# Side-chain replacements in an antibody against acylphosphatase

Target, acylphosphatase from Bacteroidota: MTKHYNITVKGIVQGVWYRKNTQDKARELEIKGFVKNLPNGDVYLEAEGNEQQLKLLLDWCAIGPEHARVEHVSFEEADLKSFRHFEIER

Starting antibody Fv, numbered sequentially along each chain: VH: QVQLVESGGGVVRPGRSLRLSCAASGFTFSLYVMNWVRQAPGKGLEWVAYIVLSGIVKYYRDSVKGRFTISRDDSKNTLYLQMNSLRTEDTAVYYCARIMSDGVYYLDGNGPLDVWGLGTTVTVSS VL: DIVMTQSPLSLSVTPGEPASISCRSSQSLVDTLGKRRLDWYLQKPGHSPQLLIYLGSNRFSGVPDRFSGSGSGTEYTLKISRVEAEDVGVYYCMQHRERPYTFGQGTKLEIK

Backbone model:
């Protein structure tokens, strides 16, 4: 069953290749959606996949790429938007 | 109604093994990072390990690394601690504990422990 | 490892009087978001620990307002404005700023 999570990542997470690594991980997991930087310094993503795929992505978000310092990850379930790919939004 | 209940403690000789279980009820176990914390007789609290949602990433205190394995079975709402090569200094009450959530699921591997189990006693002695 | 040092280690208080427990860390517990990664727990006699105060100063649900937390950086304080009989037990601070997560030694509170 496909679910949609809105995910917010806080910490030292911009300027550390976070979005590119998130796209790579999401594509590896066959997750659709997008990732973007927010003006407040957060990384925000929306992700669609089954529960196991989404758990793996959430666990990865809490670690992040080598130079990130992830302090907090939160998510909520929301309605499907039926994304076709996983893209970086600018 | 939210509850954690440990089991599997006992008295064993050094070098032996025990497997602890922690049964969860009243909440969506699969969405919480879970921890083990222990307390030696007459001593304070000591963090032991935690396990992330997918069950793949695990962290241990140095003194148990290589001997203890934390695991979870989300289909059974159960957290485990496999304890091998037990030593007298592993004697303690073992608690499972859950990372706090505030209505939006938080996935910090580091957070407040809002629900604790009842504890199970492990005694390692010759 | 971050060392957590509590003082006093034991405290005897007349009912209705205030109590104060301090916790000092070997390095700052403030994260890059400004959150204080320090909680307070109470372990009543014969019971498992229970969360009282999280992230420095937030009272957990159901905790009476006579409990308050303060501090930042490396120094934190738990205050009980008027001690009651049910407050007896051992109080622990815990940091979750860096692994391994560590607790203070505990402060035993007794009624005089």
């Amino acid at each position: 069953m496909t679910k949609h999570y809105n995910i917010t990542v806080k910490g030292i997470v911009q300027g550390v290749w976070y979005r590119k690594n998130t796209q790579d991980k999401a594509r590896e997991l066959e997750i659709k959606g997008f990732v973007k930087n927010l003006p407040n310094g957060d990384v925000y993503l929306e992700a669609e996949g089954n529960e196991q795929q989404l758990k793996l992505l959430l666990d990865w978000c809490a670690i992040g790429p080598e130079h990130a310092r992830v302090e907090h990850v939160s998510f909520e379930e929301a309605d499907l938007k039926s994304f076709r790919h996983f893209e970086i939004e600018r | 109604q939210v509850q954690l209940v440990e089991s599997g403690g006992g008295v064993v000789r050094p070098g032996r093994s025990l497997r602890l279980s922690c049964a969860a009820s009243g909440f969506t176990f699969s969405l919480y990072v879970m921890n083990w914390v222990r307390q030696a007789p007459g001593k304070g609290l000591e963090w032991v390990a935690y396990i992330v949602l997918s069950g793949i990433v695990k962290y241990y205190r140095d003194s148990v690394k290589g001997r203890f394995t934390i695991s979870r079975d989300d289909s059974k709402n159960t957290l485990y601690l496999q304890m091998n090569s037990l030593r007298t200094e592993d004697t303690a009450v073992y608690y499972c504990a859950r990372i706090m959530s505030d209505g939006v699921y938080y996935l910090d591997g580091n957070g407040p422990l809002d629900v604790w189990g009842l504890g199970t006693t492990v005694t390692v002695s010759s | 490892d971050i060392v957590m040092t509590q003082s006093p280690l034991s405290l005897s208080v007349t009912p209705g009087e205030p109590a104060s427990i301090s916790c000092r860390s070997s390095q700052s517990l403030v994260d890059t978001l400004g959150k204080r990664r320090l909680d307070w727990y109470l372990q009543k006699p014969g019971h498992s620990p229970q969360l009282l105060i999280y992230l420095g100063s937030n009272r957990f649900s159901g905790v009476p307002d006579r409990f308050s937390g303060s501090g930042s950086g490396t120094e934190y304080t738990l205050k009980i404005s008027r001690v009651e009989a049910e407050d007896v037990g051992v109080y622990y601070c815990m940091q979750h700023r860096e692994r391994p997560y560590t607790f203070g030694q505990g402060t035993k509170l007794e009624i005089k």

All structures and binding outcomes here are computed predictions, not experimental measurements.

## Heavy-chain Y105L, light-chain R97E

Q: How does this pair affect the starting design?

A: Predicted affinity decreases. Heavy-chain Y105 originally lies against target F75, and light-chain R97 forms a salt bridge with target E71, which glutamate might repel. The candidate cannot be placed reliably, so the cause is uncertain.

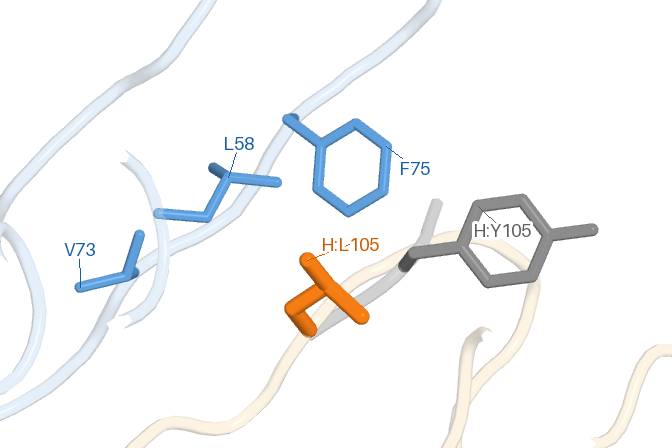
Heavy-chain Y105L overlaid on the parent's pose near target F75, with the old side chain gray, the new orange and target residues blue. Only one of the repeated predictions is pictured each time, with dashes for its possible hydrogen bonds; the text counts only contacts that most of the models share.

## Heavy-chain Y105V, L107P

Q: What do valine and proline do in CDR-H3?

A: They are predicted to destabilize the complex. Proline cannot donate a backbone hydrogen bond, so it may break the pairing of L107 with target V73, though no dependable pose confirms this.

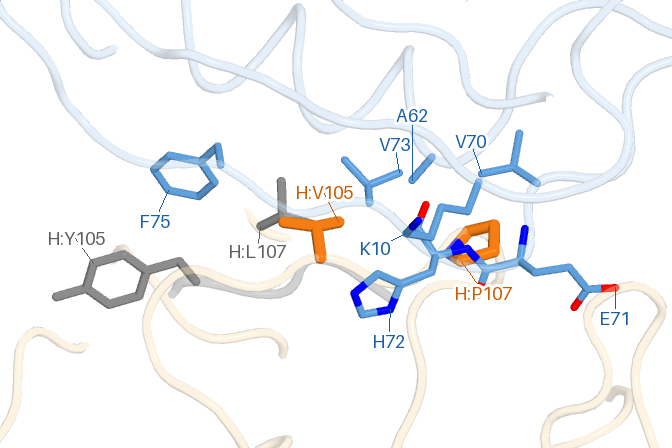
Heavy-chain Y105V and L107P overlaid on the parent's pose near target V73 and F75.

## Heavy-chain V52L

Q: Does one extra carbon matter in CDR-H2?

A: Predicted affinity increases sharply, and this candidate becomes the parent. Both residues rest against target D59, while heavy-chain D108 loses its hydrogen bond to target H72. Leucine may fill the space better, but the contacts do not explain so large a gain.

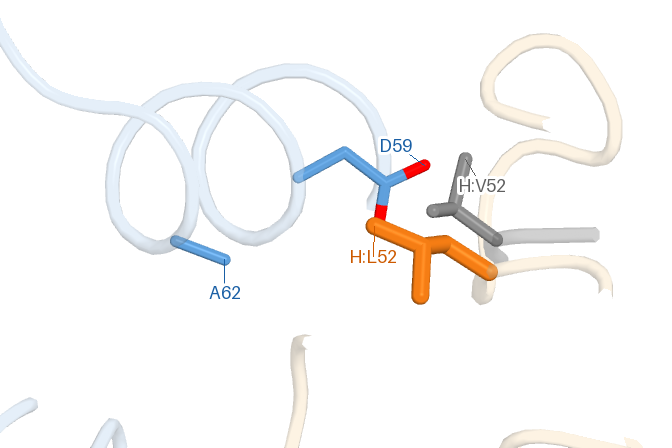
Heavy-chain V52L beside target D59 and A62.

## Heavy-chain Y105K

Q: How does lysine compare with tyrosine here?

A: It lowers predicted affinity. Both touch target F75, and lysine even adds a backbone hydrogen bond to it. In this parent, an aromatic ring probably suits that phenylalanine better.

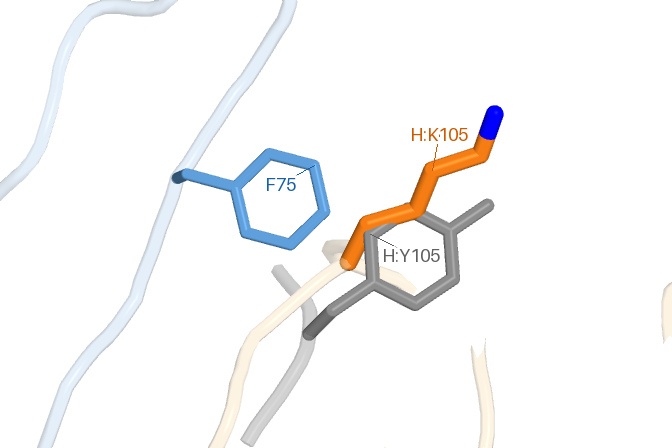
Heavy-chain Y105K beside target F75.

## Light-chain T32Q

Q: What follows from a longer polar side chain?

A: The complex is predicted to be less stable. Glutamine still touches target I12 and E71 but loses threonine's hydrogen bonds to E71, the likely cost.

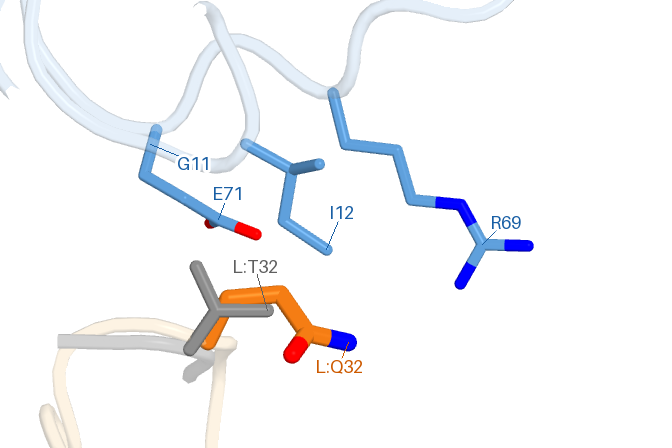
Light-chain T32Q beside target I12 and E71.

## Heavy-chain Y59M, light-chain R37N

Q: How do these two replacements fare together?

A: Predicted affinity falls. Heavy-chain Y59 only grazes target I63, whereas light-chain R37 hydrogen-bonds to the backbone of target E71. Neither new residue holds a contact, and the lost bond plausibly matters more.

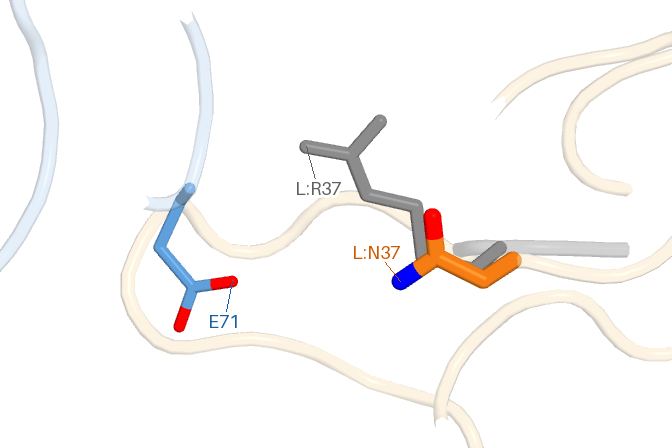
Light-chain R37N near target E71.

## Light-chain T32N, L33H

Q: What happens when these CDR-L1 neighbours change?

A: The pair is predicted to destabilize the complex. N32 keeps a hydrogen bond to target E71 and H33 still meets target K10, but their packing against target I12 and E71 disappears, suggesting a looser fit.

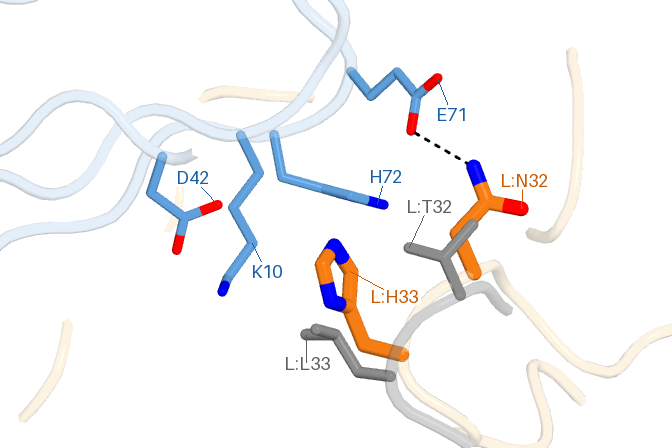
Light-chain T32N and L33H near target K10 and E71, with the parent overlaid on the new pose.

## Heavy-chain S101A, Y105K, Y106F, L107I

Q: What does this reworking of CDR-H3 do?

A: Predicted affinity decreases. Contacts largely persist, although I107 lacks leucine's contact with target A62. Y105K, already unfavourable alone in this parent, may contribute.

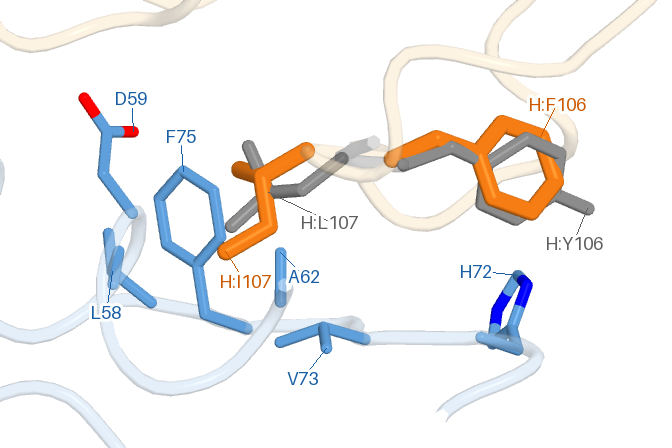
Heavy-chain Y106F and L107I near target A62, H72 and V73.

## Heavy-chain L31W, S54D, V57R, light-chain R37Y

Q: How does the complex respond to new rings and charges?

A: Predicted affinity drops steeply, and no trustworthy pose emerges. In the parent, heavy-chain S54 hydrogen-bonds to target D59, which aspartate could repel. The bond from light-chain R37 to target E71 is also at risk, but no single cause is isolated.

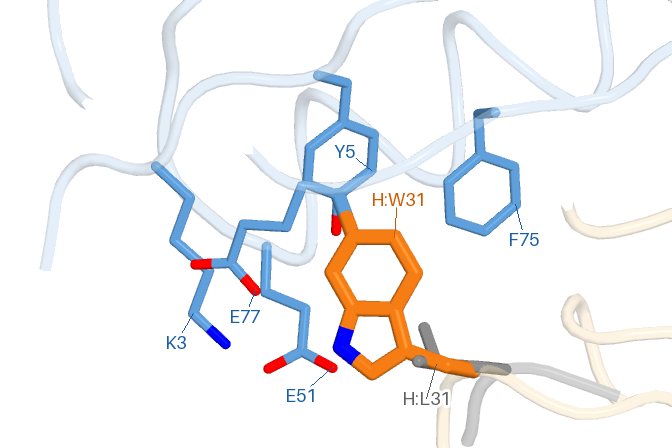
Heavy-chain L31W near target Y5 and F75.

## Heavy-chain V57Y, D108V

Q: What comes of adding a ring and removing a charge?

A: The pair is predicted to stabilize the complex greatly, giving a new parent. Y57 keeps valine's contacts with target D59 and I63. Whereas D108 merely brushes target A62, V108 nestles against target L58, A62, V73 and F75 and pairs backbones with V73. Heavy-chain Y106 now pairs backbones with target F75, while heavy-chain Y105 shifts to target E76.

Covering the hydrophobic patch with valine is a plausible explanation, though neither replacement is tested alone.

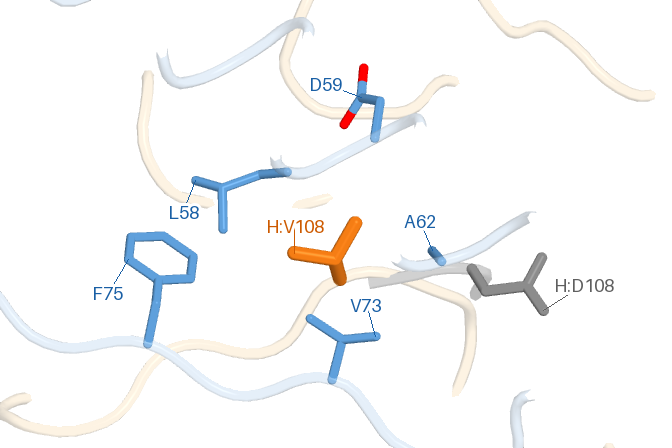
Heavy-chain D108V near target L58, A62, V73 and F75, with the previous parent overlaid on the new pose.

## Heavy-chain Y106N

Q: Can a small amide stand in for this ring?

A: Predicted affinity decreases. Asparagine only skims the target strand from H72 to F75, giving up both packing and the backbone bond at F75. The ring may help hold this version of the loop in place.

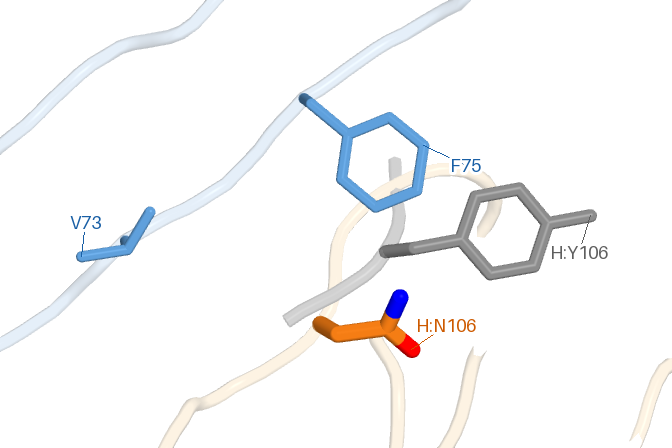
Heavy-chain Y106N near target V73 and F75.

## Heavy-chain I56V, D102E, Y105K, L107S

Q: What is the net effect across these two loops?

A: Predicted affinity increases, and all four replacements pass into the parent. V56 settles against target L56, E102 reaches target H72, and K105 touches target S74 as well as E76. S107 gives up leucine's packing on target H72 and S74.

Credit cannot be divided. Lysine may be acceptable now because position 105 no longer lies against target F75.

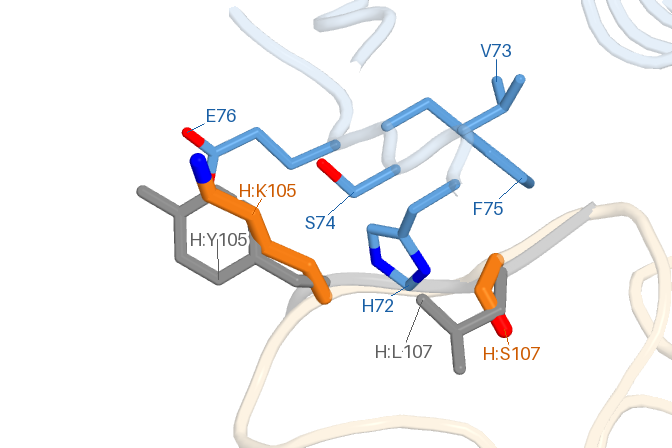
Heavy-chain Y105K and L107S along target H72 to E76.

## Heavy-chain Y106N in the new parent

Q: What does asparagine do between K105 and S107?

A: Predicted affinity is essentially unchanged, and the parent keeps tyrosine. This time asparagine preserves both the packing and the backbone bond with target F75. The need for a ring apparently depends on the surrounding loop.

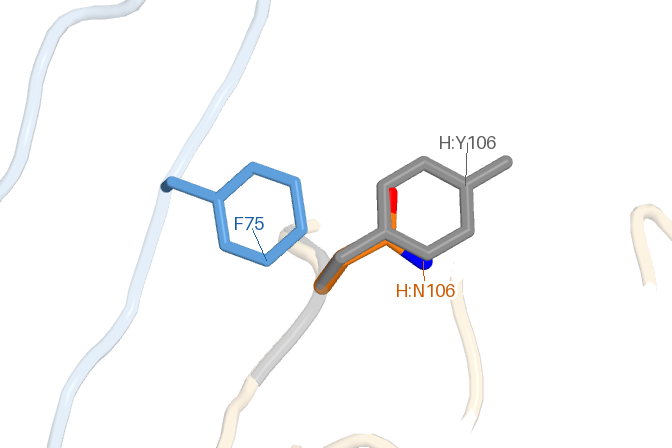
Heavy-chain Y106N beside target F75.

## Heavy-chain Y57K

Q: What if a positive charge replaces this ring?

A: Predicted stability stays about level, so the parent stands. Lysine loses contact with target D59 but retains target I63, suggesting that the ring is dispensable.

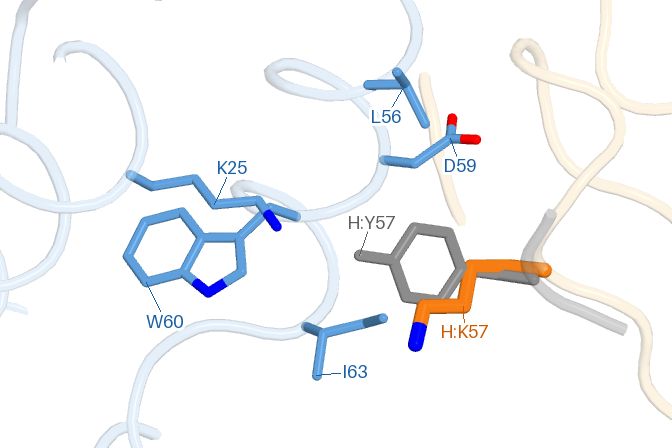
Heavy-chain Y57K near target D59 and I63.

## Heavy-chain L53K, light-chain R37L

Q: What results from adding one positive charge and removing another?

A: The pair is predicted to destabilize the complex severely. Heavy-chain K53 keeps the backbone bond to target D59 but loses leucine's packing against target K55, L58 and F75. Light-chain L37 loses arginine's bond to target E71. Either loss could matter, and lysine seems ill suited to a hydrophobic patch beside another lysine.

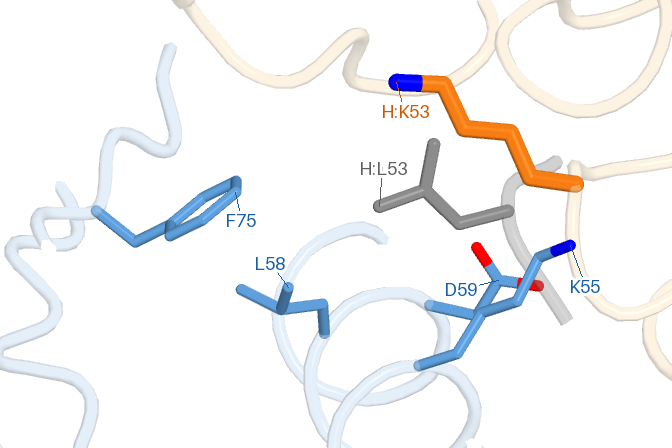
Heavy-chain L53K near target K55, L58 and F75.

## Heavy-chain E102K

Q: Does reversing this charge matter?

A: Predicted affinity barely moves, and the parent is retained. Lysine gives up glutamate's contact with target H72, which therefore seems to contribute little.

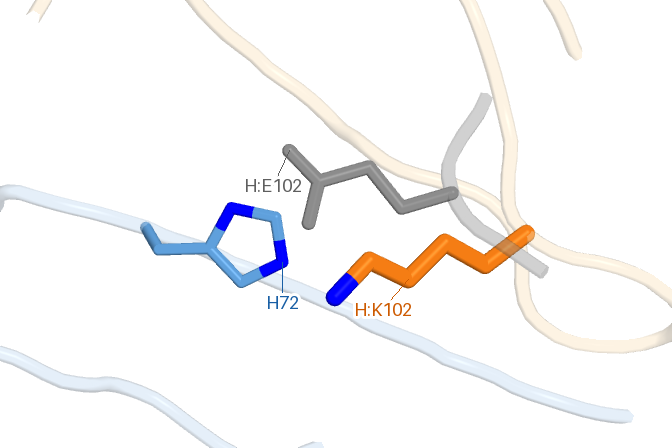
Heavy-chain E102K near target H72.

## Heavy-chain V52L, I56V, V57Y, D102E, Y105K, L107S and D108V together

The best design carries these replacements, with a confidently modelled interface and far higher predicted affinity than the start.

Final sequence: VH: QVQLVESGGGVVRPGRSLRLSCAASGFTFSLYVMNWVRQAPGKGLEWVAYILLSGVYKYYRDSVKGRFTISRDDSKNTLYLQMNSLRTEDTAVYYCARIMSEGVKYSVGNGPLDVWGLGTTVTVSS VL: DIVMTQSPLSLSVTPGEPASISCRSSQSLVDTLGKRRLDWYLQKPGHSPQLLIYLGSNRFSGVPDRFSGSGSGTEYTLKISRVEAEDVGVYYCMQHRERPYTFGQGTKLEIK

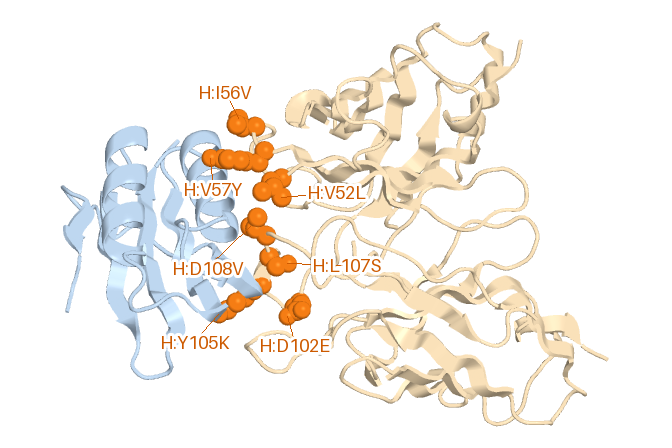
The final complex, with the target pale blue, the binder pale orange and side chains that differ from the start as orange spheres.

Against this target, the predictions favor nonpolar side chains at heavy-chain 53 and 108, covering the patch around target L58 and F75. Beside target D59, they favor leucine over valine at heavy-chain 52 and a small hydrogen-bonding serine at 54. Heavy-chain 106 and 108 pair backbones with target F75 and V73, and tyrosine is the safer choice at 106. Light-chain T32, L33, R37 and R97 surround target E71 with hydrogen bonds, packing and positive charge.

Heavy-chain 57 and 102 each tolerate lysine. The predictions disfavor glutamine at light-chain 32, and lysine at heavy-chain 105 while it rests on target F75. Less directly, through combined replacements, they argue against charges at heavy-chain 53 or 54, proline at heavy-chain 107, and removing light-chain R37 or R97.